Reshaping a minibinder against an MBL fold metallo-hydrolase

A tryptophan in a loop was the most distinctive residue of our site, on an MBL fold metallo-hydrolase from Syntrophomonadaceae. The rest of that surface mixed leucines and valines with polar and charged side chains, and facing it was a minibinder of 75 residues.

The target sequence: MVIRKSGHIKSKLYYLLRPEFPIFLLDRPQPVVFDAGLSCAGKLYVQAIKAVLGDRQPSILFLTHSHWDHCGSVSTLKKAFPDMKVAASAMVAEVVKRPNALALIRKLNEEAAAQMRAVVPGVDILLVNEPFSPFEVDVELKDQQEFDLGDGTTVLVLATPGHTQDHHSFYLPQEKILIAGEAAGVYYGPNTISPEFVSDYDAYLSSLERLARLPVEVYCQGHYACLVGEEEISDYFRRSFRETVRFKERVFELLDEEQGSIERVVKRVKAEQFDGNKELQQPEATYLLNLQARVANLAAKKKKQQSA

The starting design: MTEIERKASYSPEELLEFLKEKGFTKITLDNVKAVKADPNYARAAKAKSVEEFLEIVIVIYLTNSDDEAIKKLGI

Co-folded model of the target and the binder:
Amino acid sequence: MVIRKSGHIKSKLYYLLRPEFPIFLLDRPQPVVFDAGLSCAGKLYVQAIKAVLGDRQPSILFLTHSHWDHCGSVSTLKKAFPDMKVAASAMVAEVVKRPNALALIRKLNEEAAAQMRAVVPGVDILLVNEPFSPFEVDVELKDQQEFDLGDGTTVLVLATPGHTQDHHSFYLPQEKILIAGEAAGVYYGPNTISPEFVSDYDAYLSSLERLARLPVEVYCQGHYACLVGEEEISDYFRRSFRETVRFKERVFELLDEEQGSIERVVKRVKAEQFDGNKELQQPEATYLLNLQARVANLAAKKKKQQSA
Amino acid sequence: MTEIERKASYSPEELLEFLKEKGFTKITLDNVKAVKADPNYARAAKAKSVEEFLEIVIVIYLTNSDDEAIKKLGI
């Protein structure tokens, strides 16, 4: 079953707000939130959490990684829930303070706010208009670290680099729930699974293999959908692995045909995989930015293999 | 004062008019009826500002809407 709508998923897990930039809430004795979405949507995330928890507050905010669309509302959530702990890798805390990363996070969140204002002129009253602010990490995450939620339910932290170096996934063994961010790709539809490595193809593929060994009944990816059903999810992981390998093989072929030209390879991959694809809902500019990074990573890998 | 002028209670038609006045022109009467029927609407009645009221109402709307309605709103 594919879930693309805000609300209760299963076992007190909630898909909050938008399909494109969700956050997840797990309503246990110690309630927890996974990711912080867009900075401009922070007030709406707060209200979505309150709609489930009432007067209770989340105890921990877990961050999958440092990208602009996953840590955007940390400051707003911390202000609304001052006793909530921010849990992320040490690298996340470092990255969000770097001048270039901070500028990019602000730029991309401001562009998202501008797009919303262009569609709904009245939306400004709902938005956080302050720029993204760096934040402190209260709890540094490590691979295989566990958090008890007060009822025998645990969050197991898994280091899953490859999309970013700082990427972590969160697994609940008792409920078979996986919050994977981009570590296992993005399901857009029956015919479209996007590989989501950016920084390191080999690390991404290794992380994906690690996650594929887990028994999973609920799979939450960073964007657009959640999957429910152990058999469907097992099939998804096999297909995601296959599509990741096929993507690399195709890019290596195209790099040979285009004499190493990243720009020409990006144009050909876009024509093959994005153009006319009604399932792939990612905006063209964002798609191309990510595609260029993936092709560049593979070009460097191919060159390094040839020089060894 | 327009932010202070929210009513203590709204009929579905009055709430729709208020939302349109605030720039939410794609929301329908059926959407507003679903919002008012949601248990979380009681929280909107206790909102401390027009901004909080609209936040709660729009979150309920997004929770009860299909993917096409969400895309039309752009949030």

Every structure and every shift in binding here was computed, and none was measured.

At the start, the binder's fifth helix made most of the contacts. Its E55 formed a salt bridge with target K43, its V59 lay against target L44, Q47 and A48, and its L62 met target L17. Each variant was built on the running best, initially this design.

1. Consider E to H at position 52 with L to H at position 62, which together were predicted to worsen binding greatly. In the fifth helix, E52 had only grazed target Q47, while L62 had rested on target L17. A polar ring may have been a poor substitute for that leucine, but the variant could not be placed reliably.

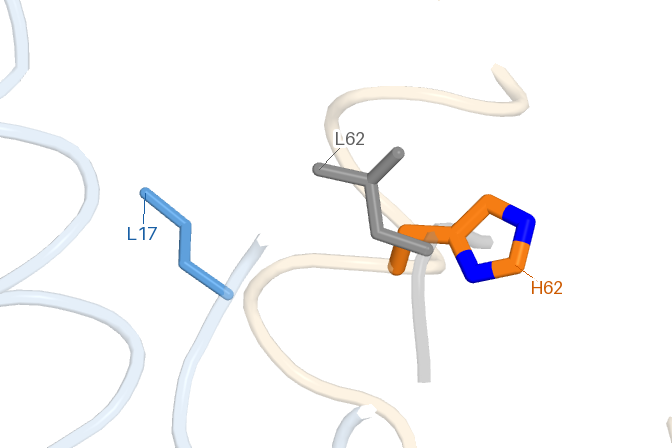
L to H at position 62 beside target L17, with the old side chain gray, the new one orange and target residues blue. Only one of the repeated predictions is pictured each time, with dashes for its possible hydrogen bonds; the description keeps to bonds found in a majority of the models.

2. For the variant with V to I at position 59 and L to Q at position 62, predicted binding deteriorated sharply. Both original side chains had made nonpolar contacts, V59 around target L44 and L62 with target L17. Extra bulk or a polar amide could have disturbed that packing, though there was no dependable structure to check.

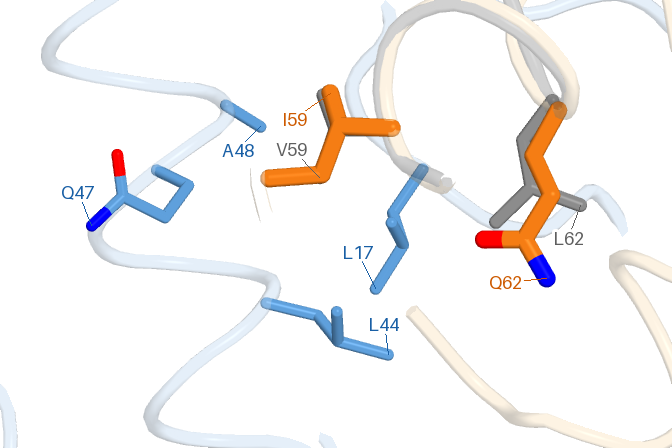
V to I at position 59 and L to Q at position 62, overlaid on the earlier pose, with target L17, L44, Q47 and A48.

3. E to L at position 52 with L to F at position 73 yielded a binder expected to grip far less firmly than the running best. E52 had skimmed target Q47, and L73, in the binder's tail, had skimmed target V119 and V120. Such faint contacts did not explain the drop, and the new arrangement was uncertain.

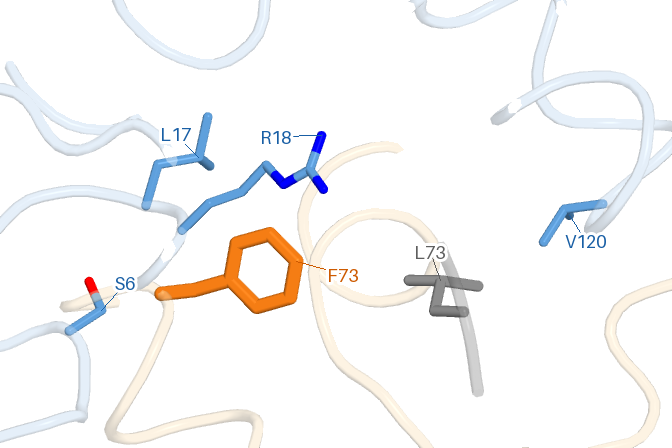
L to F at position 73, overlaid on the earlier pose, with target S6, L17, R18 and V120.

4. Our model suggested that F to M at position 24 with E to Y at position 52 severely hindered recognition of the target. From a binder loop, F24 had pressed against target V120, V123 and L126. Flexible methionine perhaps covered that patch less well than a flat ring, but no trustworthy pose emerged.

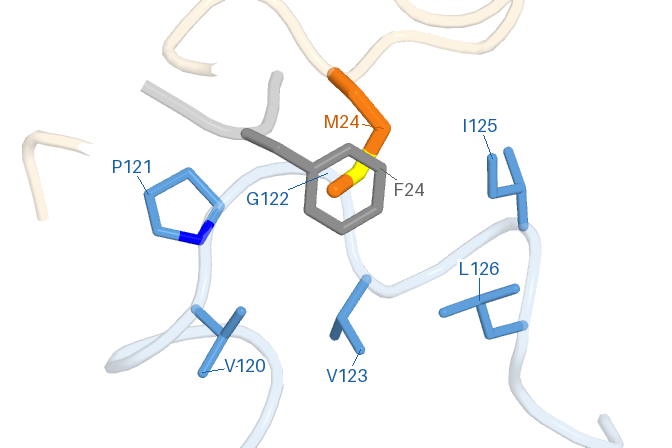
F to M at position 24, with target V120, P121, G122, V123, I125 and L126.

5. L to F at both positions 62 and 73 left the design a much weaker binder in the prediction. F62 traded target L17 for R18, L44, M116, V120 and V123, while F73 found no stable partner. Binder R43 also lost its hydrogen bond to target Q47. The larger ring at 62 touched more residues, but may have unseated the helix.

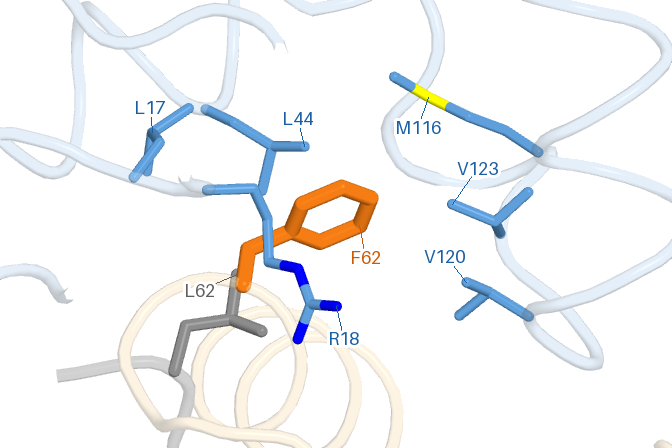
L to F at position 62, with target L17, R18, L44, M116, V120 and V123.

6. Consider I to M at position 58 with G to F at position 74, which improved predicted binding. Position 58, in the fifth helix, stayed against target L126. In the tail, glycine had hardly reached the target, whereas F74 lay among target F21, L38, W68, A112 and Q115, its backbone hydrogen-bonding to Q115. Binder T63 and S65 gained hydrogen bonds to target L17 and R18, respectively. Filling an aromatic pocket plausibly helped, although neither change was tested alone. This became the running best.

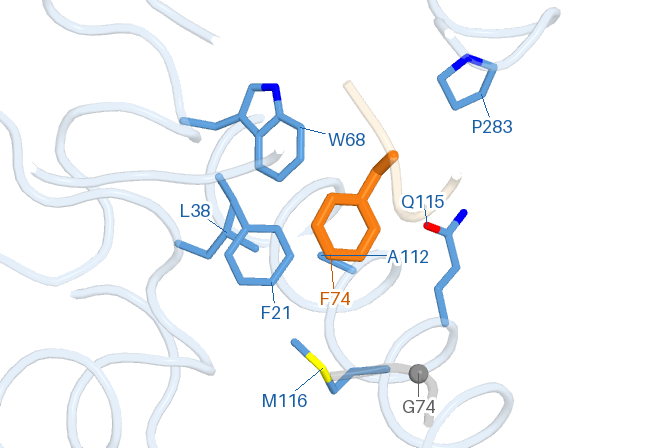
G to F at position 74, the old binder overlaid on the new pose, with target F21, L38, W68, A112 and Q115.

7. For the variant with T to W at position 25 and E to K at position 52, modelled binding deteriorated. The loop tryptophan leaned on target P121, which threonine had only brushed, and position 52 remained marginal at target Q47. The contacts offered no clear reason for the loss.

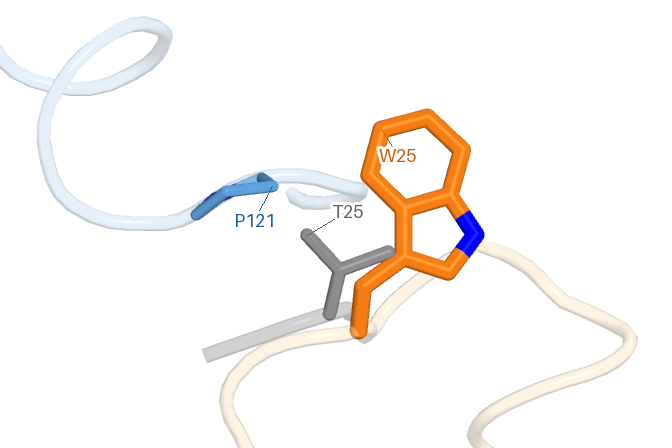
T to W at position 25, with target P121.

8. K to A at position 22 with N to F at position 40 yielded a binder predicted to hold the target less firmly. In the second helix, position 22 gave up a faint touch on target G122. In the fourth, F40 spread over target Q47, K50 and A51, while binder R43 lost its hydrogen bond to the first and its packing on the other two. The ring seemingly displaced an arginine better suited to this partly polar surface.

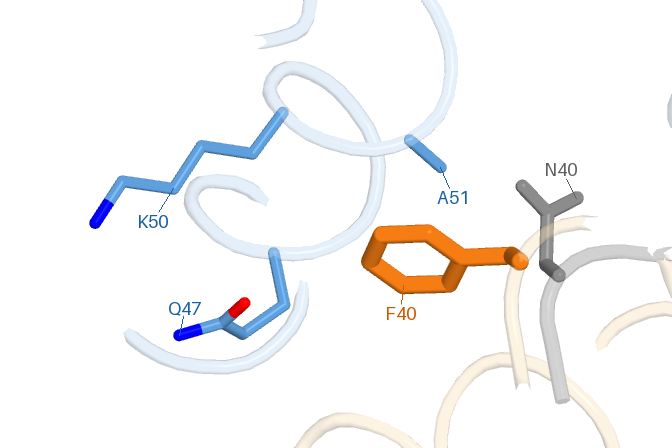
N to F at position 40, with target Q47, K50 and A51.

9. Our model suggested that M back to I at position 58, with A to P at position 69, strongly hindered recognition. Position 58 still met target L126, but P69 drew away from target V119, and binder T63 lost its bond to the backbone of target L17. Proline may have distorted the sixth helix, though the reversion could also have contributed.

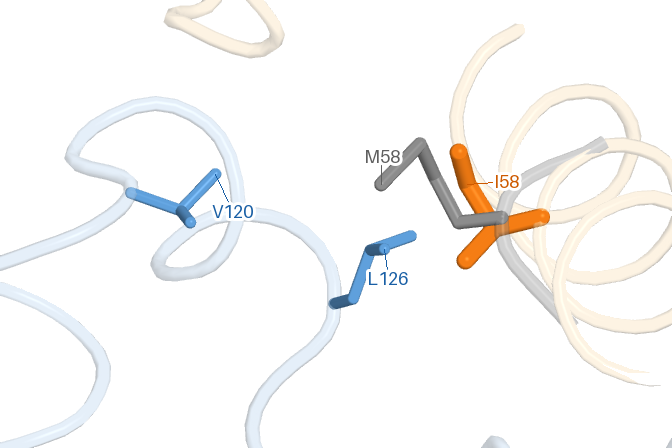
M to I at position 58, with target V120 and L126.

10. E to K at position 52 with I to V at position 75 left a far weaker predicted binder. Position 52 stayed peripheral. The terminal I75 had nestled against target D69, H223 and Y224, with a backbone hydrogen bond to Y224, whereas valine merely grazed target W68, Q115 and T286. The shorter side chain perhaps failed to hold the tail in place.

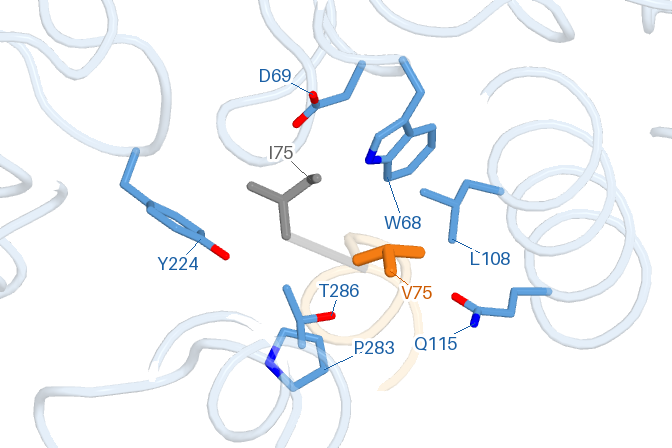
I to V at position 75, with target W68, D69, Q115, Y224 and T286.

11. Consider L to I at position 62 with L to K at position 73, which greatly worsened computed binding. I62 lost leucine's contact with target L17 and its backbone bond to target R18. In the running best, L73 sat against target F21, Q115, M116 and V119, but lysine made only glancing contacts. Branching near the backbone at 62 and charge on a largely nonpolar patch at 73 were both plausible costs.

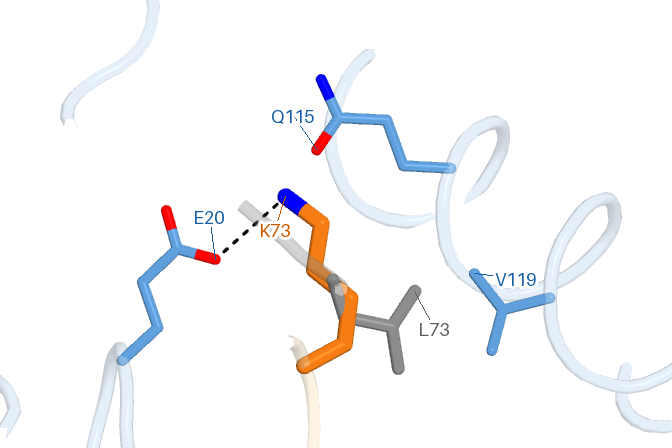
L to K at position 73, the old binder overlaid on the new pose, with target E20, Q115 and V119.

12. For the variant with E to Y at position 55 and Y to I at position 61, both in the fifth helix, binding was expected to decline. Y55 exchanged glutamate's hydrogen bond to target Q47 for one to the backbone of target L126, and covered target K43, L44, Q47 and L126. However, binder R43 also lost its bond to target Q47, and position 61 its slight touch on target V120. Tyrosine's bulk may have unsettled its neighbours.

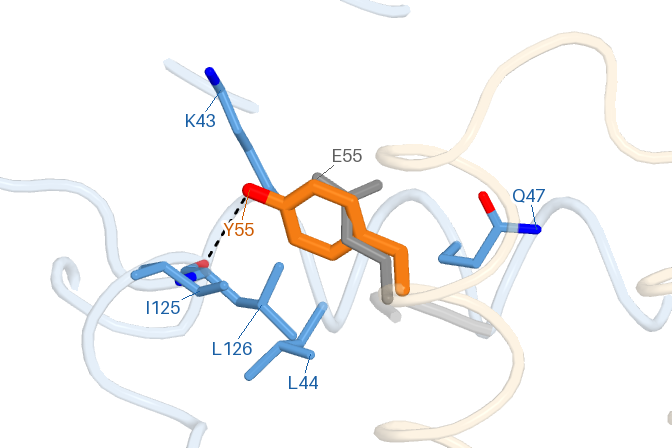
E to Y at position 55, with target K43, L44, Q47, I125 and L126.

13. F to W at position 24 with L to S at position 73 yielded a much looser modelled grip. W24 kept target G122 but lost V123 and L126, and S73 kept only target V119. Binder L62, T63 and S65 lost interactions along target L17 and R18. Tryptophan was possibly too large for its patch, and serine too small and polar for its own.

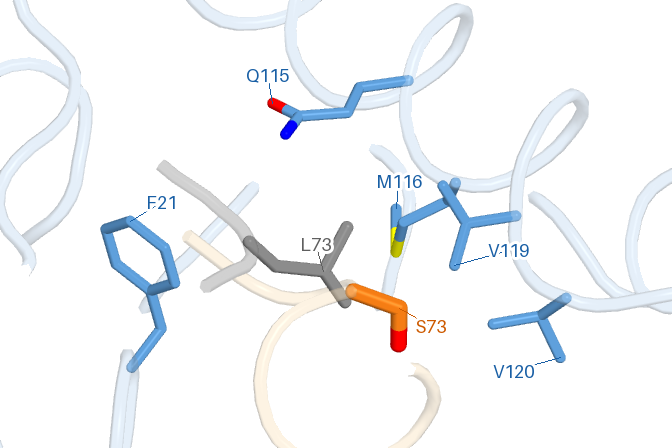
L to S at position 73, with target F21, Q115, M116, V119 and V120.

14. Our model suggested that E to L at position 55 with K to R at position 72 enhanced recognition. Binder E55 had already lost its packing on target K43 in the running best. L55 surrendered the hydrogen bond to target Q47 but settled against target K43, L44, Q47 and L126. R72, in the sixth helix, only skirted target Q115 and P283. Leucine reached the same residues as tyrosine had, perhaps with less crowding, though its effect could not be separated from arginine's. Both changes were carried forward.

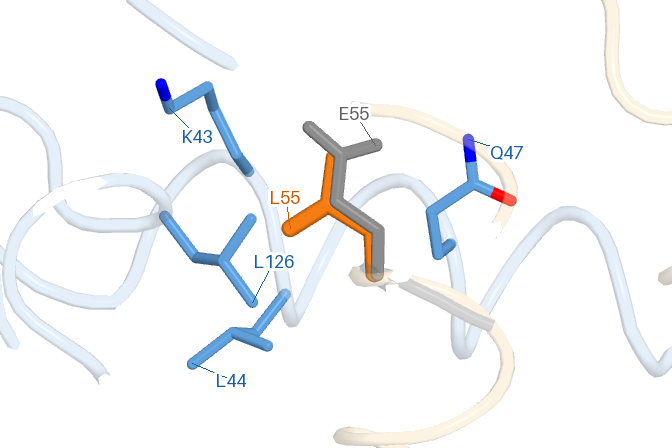
E to L at position 55, with target K43, L44, Q47 and L126.

15. S to N at position 65 with K to R at position 71 left the binder weaker, by prediction. Loop position 65 kept its backbone bond to target R18, and position 71, in the sixth helix, remained on the fringe. Farther away, binder R43 and E52 lost their hydrogen bonds to target Q47, for reasons the local contacts did not reveal.

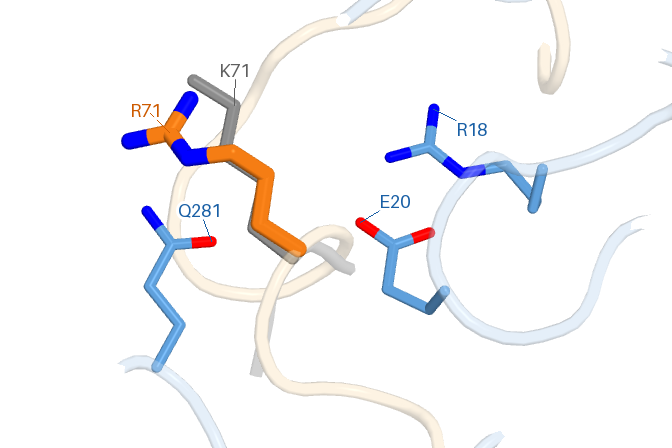
K to R at position 71, with target R18, E20 and Q281.

The best design overall was variant 14, carrying L55, M58, R72 and F74. It was predicted to bind far better than the start, with a confidently modelled interface.

Its sequence: MTEIERKASYSPEELLEFLKEKGFTKITLDNVKAVKADPNYARAAKAKSVEEFLLIVMVIYLTNSDDEAIKRLFI

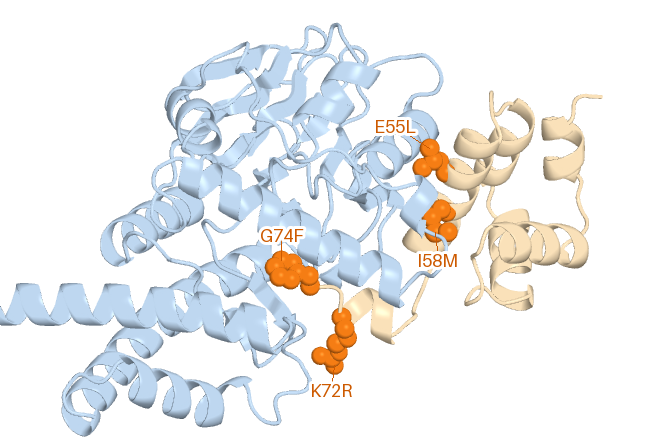
The whole final complex, with the target pale blue, the binder pale orange and side chains that differ from the start as orange spheres.

So what did this target want? The predictions favored aliphatic side chains along the binder's fifth helix, with L55, M58, V59 and L62 covering target L17, L44 and L126, and binder F24 beside target V123. They also favored a hydrophobic tail: L73 against target F21 and M116, an aromatic F74 against target W68, and I75 against target H223. Hydrogen bonds framed this packing, from binder R43 and E52 to target Q47, and from binder T63 and S65 to target L17 and R18.

Because changes came in pairs, the warnings for single positions remained inferences. The predictions disfavored replacing binder F24, E52, L62 or L73, shortening I75, putting proline at 69, and adding large rings that gained contacts while established hydrogen bonds gave way.